# Nanobody substitutions against putative paraquat-inducible protein A

The target is putative paraquat-inducible protein A from Sphingomonadaceae, possibly just one domain of it.

Target sequence: MSFPNETLDAAHRHSANHKAELERSEVCGCFFCEKAFAVKDIAEWVDDESGTALCPRCGVDAVIGSASGFPVADAKFIGAMRERWFN

The binder is a 123-residue nanobody, numbered sequentially rather than by an antibody scheme.

Starting nanobody: QVQLQESGGGLVQAGGSLRLSCTASGRTLSNLAMGWFRQAPGKDREFVAAINWRGTITDNAGSVKGRFTISRDNAKNTVYLQMNSLKPEDTAVYYCAAVRFVYRRRPEYAYYWGQGTQVTVSS

Structure prediction before any mutation:
Amino acid sequence: MSFPNETLDAAHRHSANHKAELERSEVCGCFFCEKAFAVKDIAEWVDDESGTALCPRCGVDAVIGSASGFPVADAKFIGAMRERWFN
Amino acid sequence: QVQLQESGGGLVQAGGSLRLSCTASGRTLSNLAMGWFRQAPGKDREFVAAINWRGTITDNAGSVKGRFTISRDNAKNTVYLQMNSLKPEDTAVYYCAAVRFVYRRRPEYAYYWGQGTQVTVSS
């Protein structure tokens, strides 16, 4: 199933200023290194006013939590996100 | 406020090497990615290289891949660009920038810019 650009852009908006949403998430995904992890594994945050996670595996600020409603553990979805934002 | 200052530019013969530095002062660059861009006369500012906050992931423009290496020392609040095998087409003003890594190639999204340092490569 392909993902429209509109969906990938909407998901991207959940990659920053999202600390509360990540804390509600059962799983987080990184759309740079394509790894999944628990919110408890996130150790570093951008020093911005709203909290932006750095991926605990690769250090890129490309994290989305499952509480966003996007399929962050789905390899096809995360791969499509990588292609759109890091191609 | 953050101020970025580049250094290390100059005149070098083709095949030579230079190492650029970019040091932040004022507020700390807390957990931001850093990049290098360059601008030749009459051309748009173009992406050269970027490095994530931890220094573990880098991205290089194709034209400099294998020749330029970006690195950072967070204890010194400094990012470096090692430029080897320099060519006349590398002649430009080089700018460092603080960025989100996802927007590393997009100069319009940079948070902060340095004033630039001239690199001139002669034949």
């Amino acid at each position: 199933m392909s993902f429209p650009n509109e969906t990938l852009d909407a998901a991207h908006r959940h990659s920053a200023n999202h600390k509360a949403e990540l804390e509600r998430s059962e799983v987080c995904g990184c759309f740079f290194c394509e790894k999944a992890f628990a919110v408890k594994d996130i150790a570093e945050w951008v020093d911005d006013e709203s909290g932006t996670a750095l991926c605990p595996r690769c250090g890129v600020d490309a994290v989305i939590g499952s509480a966003s409603g996007f399929p962050v553990a789905d390899a096809k979805f995360i791969g499509a996100m990588r292609e759109r934002w890091f191609n | 406020q953050v101020q970025l200052q580049e250094s290390g530019g100059g005149l070098v013969q083709a095949g030579g090497s230079l190492r650029l530095s970019c040091t932040a002062s004022g507020r700390t660059l807390s957990n931001l990615a850093m990049g290098w861009f360059r601008q030749a006369p009459g051309k748009d500012r173009e992406f050269v290289a970027a490095i994530n906050w931890r220094g573990t992931i880098t991205d290089n423009a194709g034209s400099v891949k294998g020749r330029f290496t970006i690195s950072r020392d967070n204890a010194k609040n400094t990012v470096y660009l090692q430029m080897n095998s320099l060519k006349p087409e590398d002649t430009a003003v080089y700018y460092c920038a603080a960025v989100r890594f996802v927007y590393r190639r997009r100069p319009e999204y940079a948070y902060y810019w340095g004033q630039g340092t001239q690199v001139t490569v002669s034949s």

The site consists mostly of target loops, including F31, F32 and much of the stretch from E44 to D61, together with the helical residues H12, W85 and F86. All structures and binding effects here are computed estimates that only experiments could confirm.

Each variant is made from and compared with the baseline, the best design so far. Substitutions are always in the binder.

## V102Y

I can only afford variants that improve binding. Does V102Y qualify?

Prediction: It doesn't; computed binding goes down. In CDR3, V102 packs against target W85 and F86. The tyrosine variant has no reliable pose, so crowding by the larger ring is only a guess.

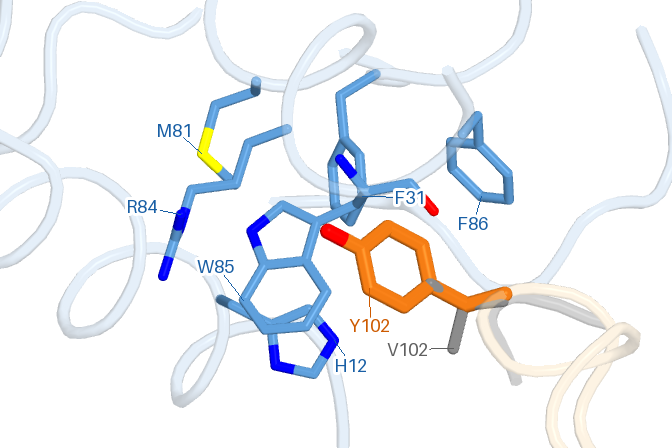
V102Y near target H12, W85 and F86, with the designs superimposed, the old side chain gray, the new one orange and the target's residues blue. Throughout, dashed lines are the polar contacts of just the one model drawn; the text counts only contacts that most of the models share.

## N52G/R100K

Does N52G/R100K hurt binding?

Prediction: Yes, it hurts modelled binding. N52 in CDR2 hydrogen-bonds to the backbone of target C58, while R100 in CDR3 forms a salt bridge and a backbone hydrogen bond with target D61. Glycine removes a side chain and lysine keeps the charge, but no dependable pose emerges, and this pair cannot show which is responsible.

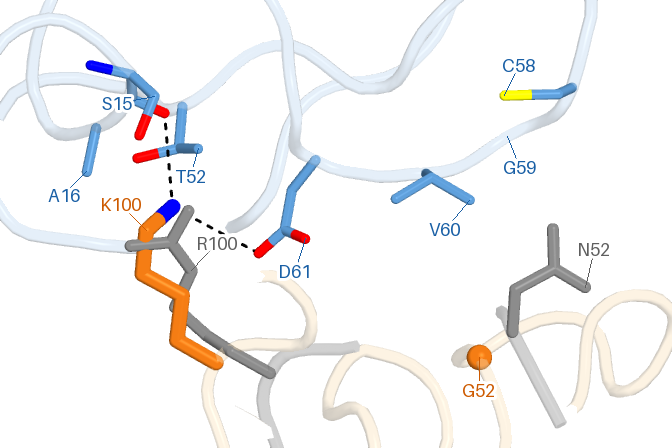
N52G/R100K with target S15, C58 and D61.

## L29H

Does L29H do anything to binding at all?

Prediction: Yes, it strengthens computed binding. L29 in CDR1 makes no lasting target contact, whereas histidine packs against target D47, plausibly a better partner for a polar ring. The backbone of binder V102 also gains a hydrogen bond to target D61. L29H joins the baseline.

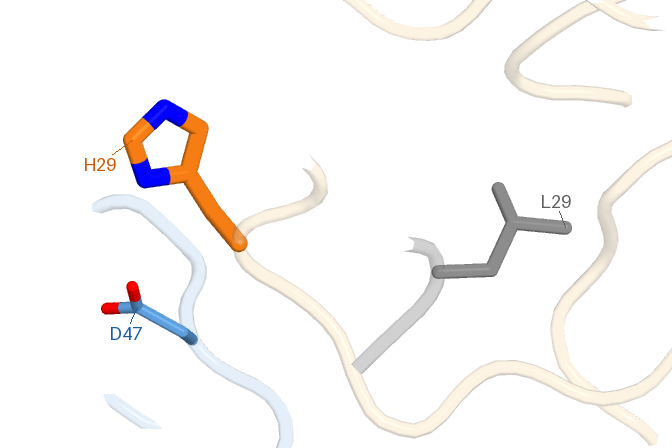
L29H beside target D47, with the designs superimposed.

## N31D

True or false: N31D would boost affinity for the target.

Prediction: False; predicted affinity drops sharply. N31 in CDR1 hydrogen-bonds to the backbone of target W45, and the variant cannot be placed with confidence. Aspartate lacks asparagine's hydrogen-bond donor and brings negative charge near target E44 and D47, either of which could explain the drop.

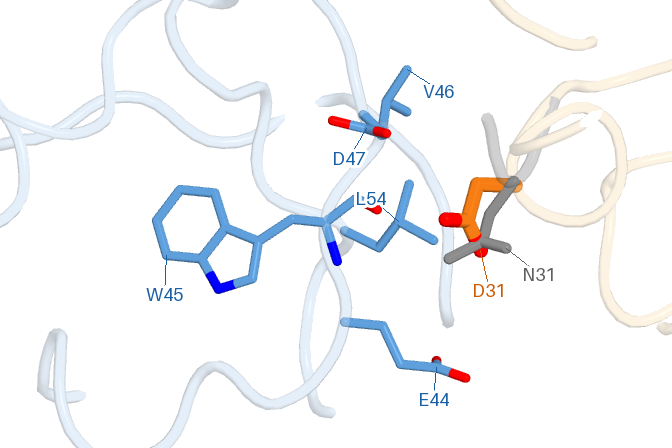
N31D near target E44, W45 and D47, with the designs superimposed.

## F101M

What consequence does F101M have for binding?

Prediction: Hardly any; computed binding is about the same. In CDR3, F101 packs against target V60 and F86, and its backbone hydrogen-bonds to target D61. Methionine loses only the F86 contact, so a flexible hydrophobic chain seems an adequate stand-in. The baseline keeps F101.

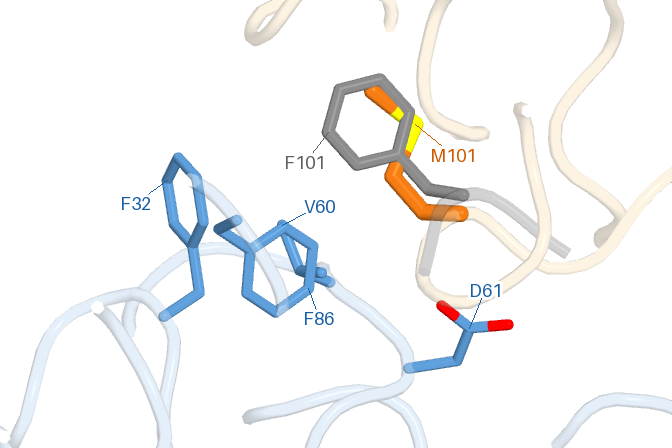
F101M with target V60, D61 and F86.

## N31I

If only improvements are worth making, does N31I qualify?

Prediction: It doesn't; modelled binding falls. Isoleucine packs against target L54 but gives up the hydrogen bond to the target's W45 backbone. Since neutral isoleucine and charged aspartate both fare badly, asparagine's amide probably matters in itself.

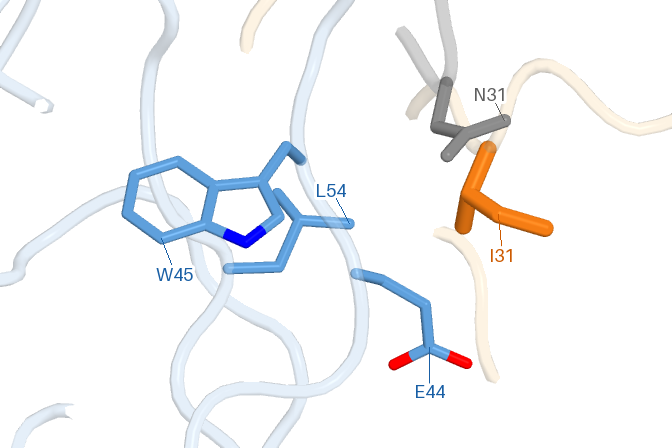
N31I with target E44, W45 and L54.

## V102S

Does V102S hurt binding?

Prediction: No, it helps computed binding. In this baseline, valine packs against target F31 and F86. Serine keeps the F86 contact and the backbone bond to target D61, and adds a hydrogen bond to target H12, suggesting that a small hydroxyl suits this spot. Binder Y103 gains packing against target W85, though binder R100 loses its salt bridge. V102S is carried forward.

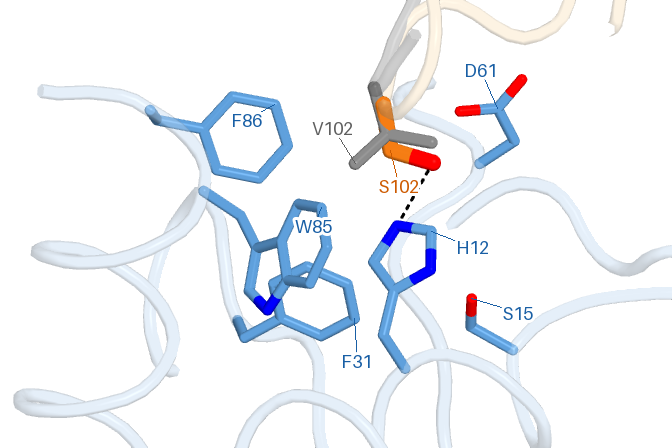
V102S with target H12, F31, D61 and F86.

## H29K/I57F

Does H29K/I57F change binding at all?

Prediction: Not really; it is modelled as neutral. Histidine and lysine at binder position 29 both merely graze target D47. In CDR2, phenylalanine extends I57's packing from target F32 to C58 and V60 as well. Binder S30 gains a backbone hydrogen bond with target D47 while binder R100 loses one to target D61, so gains and losses may cancel. Neither substitution is kept.

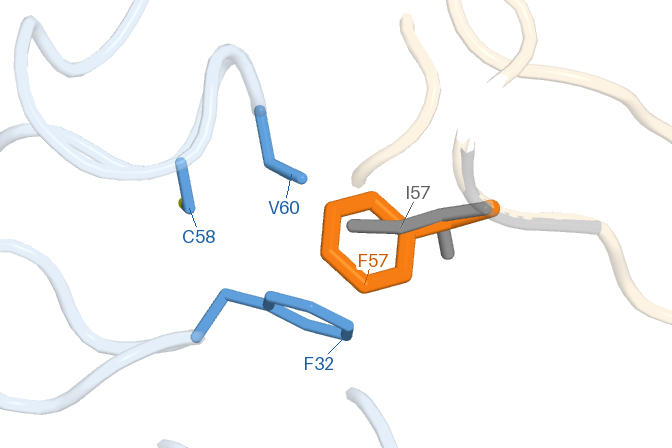
I57F with target F32, C58 and V60.

## W53V/F101E

True or false: W53V/F101E would raise affinity.

Prediction: False; expected affinity goes down. W53 in CDR2 packs against target L54, but the smaller valine only brushes target C58 and V60. Glutamate keeps F101's contacts while placing a charge against hydrophobic target V60 and F86. The binder shifts and, despite some new contacts, loses its N31 bond to target W45 and its R54 salt bridge to target E44. Either substitution could be responsible.

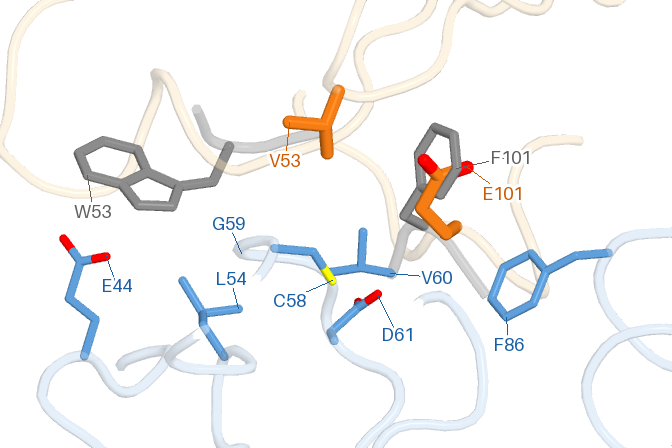
W53V/F101E with target L54, V60, D61 and F86.

## S30M/R106H

What does S30M/R106H do to binding?

Prediction: Computed binding becomes stronger. S30 in CDR1 has no stable target contact, whereas methionine packs against target D47 and forms a backbone-to-backbone hydrogen bond with it. Binder R27 gains a salt bridge to the same aspartate, and binder S102 a bond to the target's D61 backbone. At CDR3 position 106, arginine and histidine both just skim target W85. The contacts point toward S30M, but it is not tested alone. Both substitutions enter the baseline.

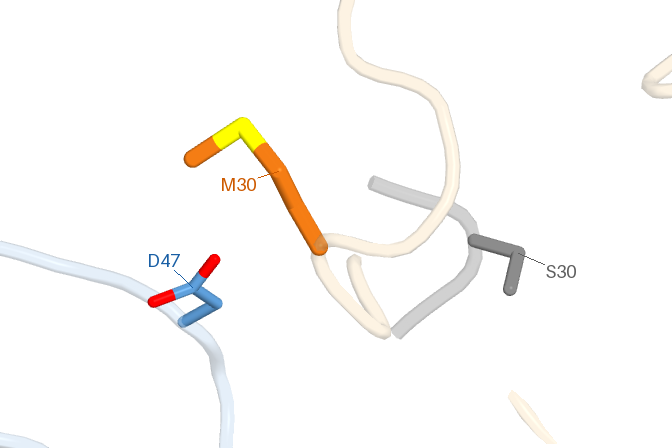
S30M beside target D47, with the designs superimposed.

## N52D/S102R

My budget covers only gains in binding. Does N52D/S102R qualify?

Prediction: It doesn't; modelled binding falls steeply. Binder N52 now sits lightly against target C58, G59 and V60, while binder S102 hydrogen-bonds to target H12 and D61. No trustworthy pose is found for the variant. Arginine may be too bulky, or aspartate may dislike the nearby backbone carbonyls; the effects cannot be separated.

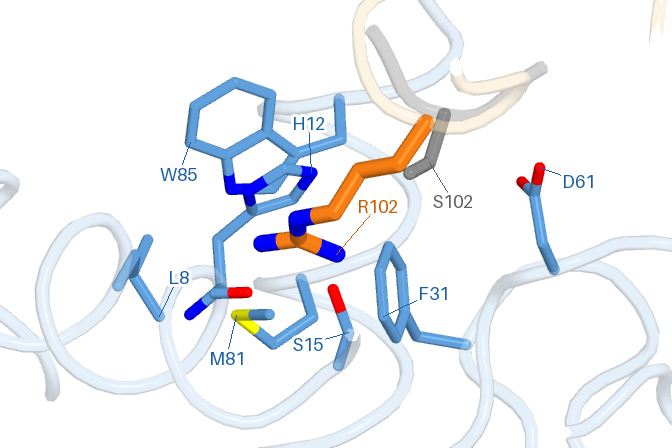
S102R near target H12, F31 and D61, with the designs superimposed.

## N31D/Y111S

Does N31D/Y111S harm binding?

Prediction: Yes, it harms computed binding badly. Aspartate trades N31's bond to the target's W45 backbone for packing against target V46. In CDR3, serine loses Y111's hydrogen bond to target D48. Binder R27 and M30 also let go of target D47, although binder R100 regains its salt bridge. N31D is already very costly alone, so the share due to Y111S is unknown.

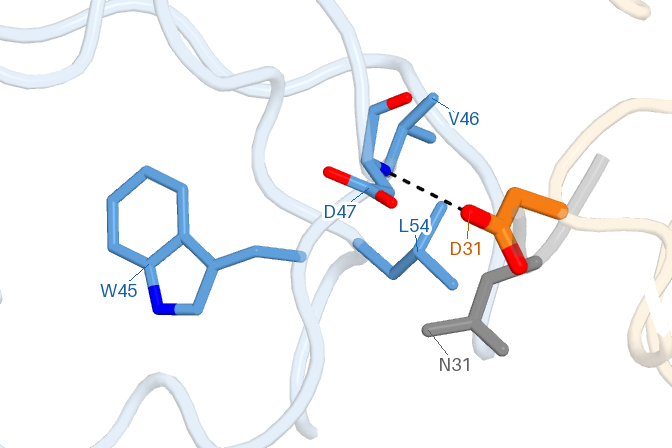
N31D with target W45, V46 and D47.

## N52Y/R54E

Does N52Y/R54E have any effect on binding?

Prediction: Yes, it greatly weakens modelled binding. Tyrosine improves on N52's light contacts, packing against target F32 and V60 and bonding to the target's C58 backbone. However, glutamate in CDR2 loses R54's salt bridge to target E44 and finds no steady partner. The binder moves, and its R27 and M30 leave target D47. Charge reversal is a plausible cause, though tyrosine's bulk could also drive the shift.

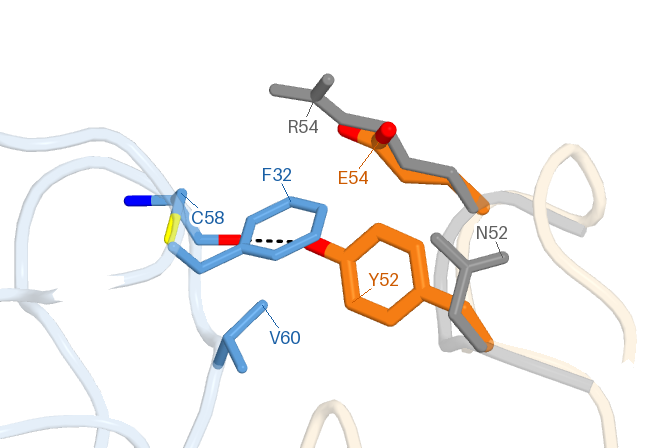
N52Y/R54E with target F32, C58 and V60, with the designs superimposed.

## R27F

True or false: R27F would boost affinity.

Prediction: False; predicted affinity declines. Phenylalanine cannot replace the salt bridge from this CDR1 arginine to target D47, and makes no lasting contact of its own. New packing between binder W53 and target E44 apparently does not compensate.

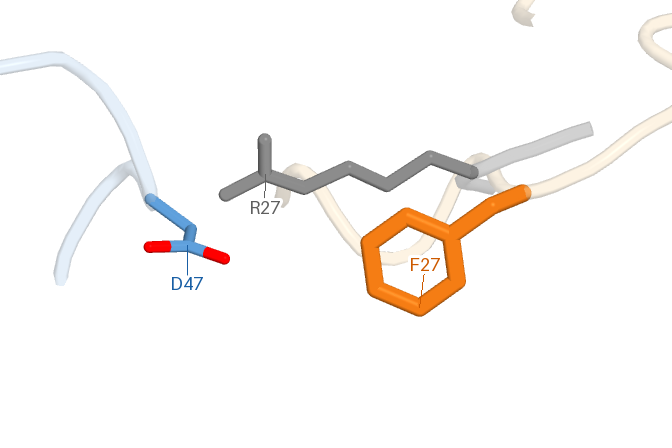
R27F near target D47.

## I57M

What consequence does I57M have for binding?

Prediction: Computed binding becomes weaker. Both side chains pack against target F32, so the contacts do not explain the loss. Methionine's greater flexibility is one possible cost.

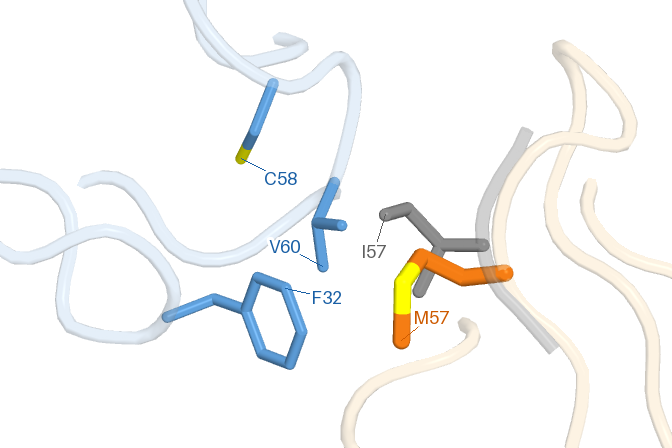
I57M with target F32, C58 and V60.

## S102V

With room only for variants that improve binding, does S102V qualify?

Prediction: It doesn't; expected binding goes down. Valine packs more widely, against target H12, F31, D61, A62 and F86, but loses serine's side-chain hydrogen bonds. Binder R100 regains its salt bridge, while binder Y103 and R104 lose contacts with target W85. This mirrors V102S and suggests that the hydroxyl is worth more than extra packing.

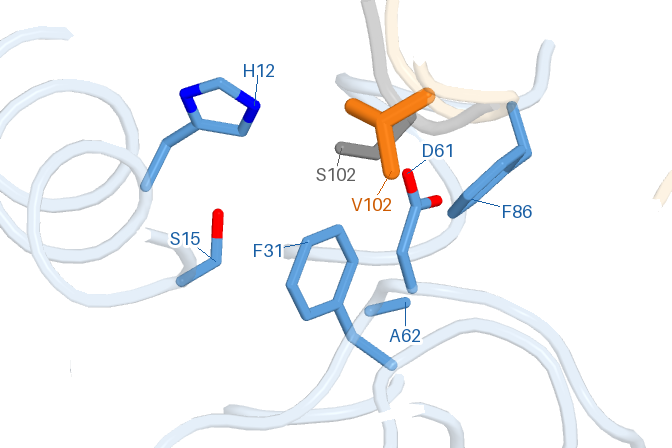
S102V with target H12, F31, D61 and F86.

## S102E

Does S102E hurt binding?

Prediction: Yes, it hurts modelled binding severely. Glutamate still hydrogen-bonds to target H12, but puts a longer, negative side chain against target D61, F31 and F86. Binder R100 recovers its salt bridge, yet binder Y103 and R104 lose their bonds to target H12 and W85, respectively. Reaching H12 is apparently not enough without small size and neutral charge.

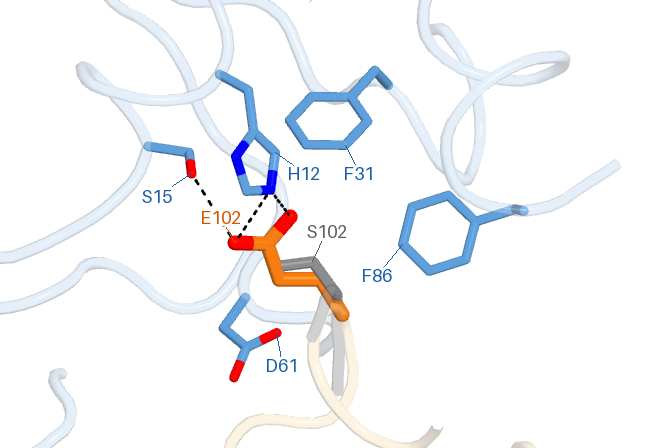
S102E with target H12, F31, D61 and F86.

## R100K

Does R100K do anything to binding?

Prediction: Yes, it strengthens computed binding greatly. In this baseline, arginine only packs against target A16 and D61. Lysine keeps those contacts, forms a salt bridge with target D61, and hydrogen-bonds to target S15 and to the backbones of both S15 and D61. Binder S102 loses its bond to the D61 backbone. Lysine's compact ammonium group probably fits this polar niche better than arginine's broad guanidinium. The result casts suspicion on N52G in the earlier pair, although the baselines differ. R100K is kept.

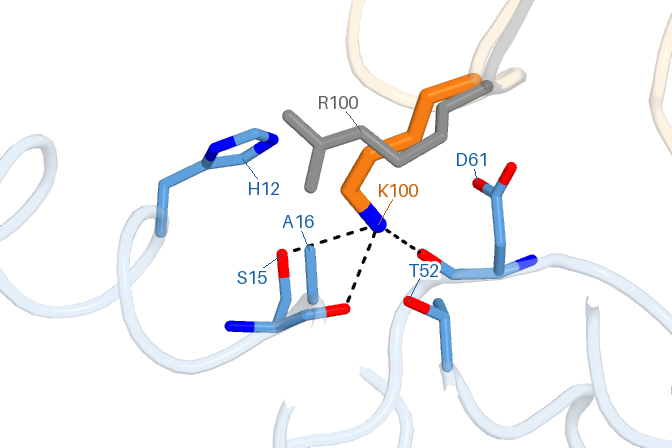
R100K with target S15, A16 and D61.

## The overall best design

The best design carries L29H/S30M/R100K/V102S/R106H. It is predicted to bind far better than the start, with a confidently modelled interface.

Final nanobody: QVQLQESGGGLVQAGGSLRLSCTASGRTHMNLAMGWFRQAPGKDREFVAAINWRGTITDNAGSVKGRFTISRDNAKNTVYLQMNSLKPEDTAVYYCAAVKFSYRRHPEYAYYWGQGTQVTVSS

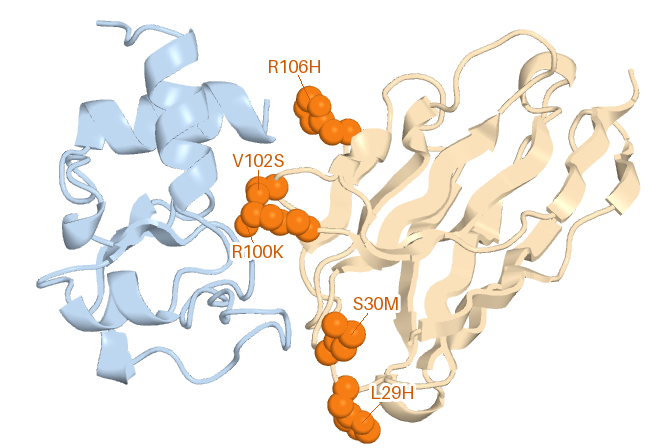
The final complex, with the target pale blue, the binder pale orange and side chains that differ from the start as orange spheres.

## What this target wants from a binder

In CDR3, the predictions favor lysine at 100 for target S15 and D61, a hydrophobic residue at 101 for target V60, and small, neutral serine at 102 for target H12. Binder Y103 and R104 contact target W85 and F86, though neither is varied.

In CDR1, they favor arginine at 27 for target D47 and asparagine at 31 for the target's W45 backbone, supported by H29 and probably M30. In CDR2, they favor isoleucine over methionine at 57, against target F32. Keeping binder N52, W53 and R54 along the target's E44 to G59 stretch also looks prudent, though that evidence comes only from paired substitutions.

The predictions argue against bulk at binder position 102 and against trading well-placed hydrogen bonds for packing. They also disfavor added negative charge: every variant that brings aspartate or glutamate to this acidic site is expected to bind more weakly.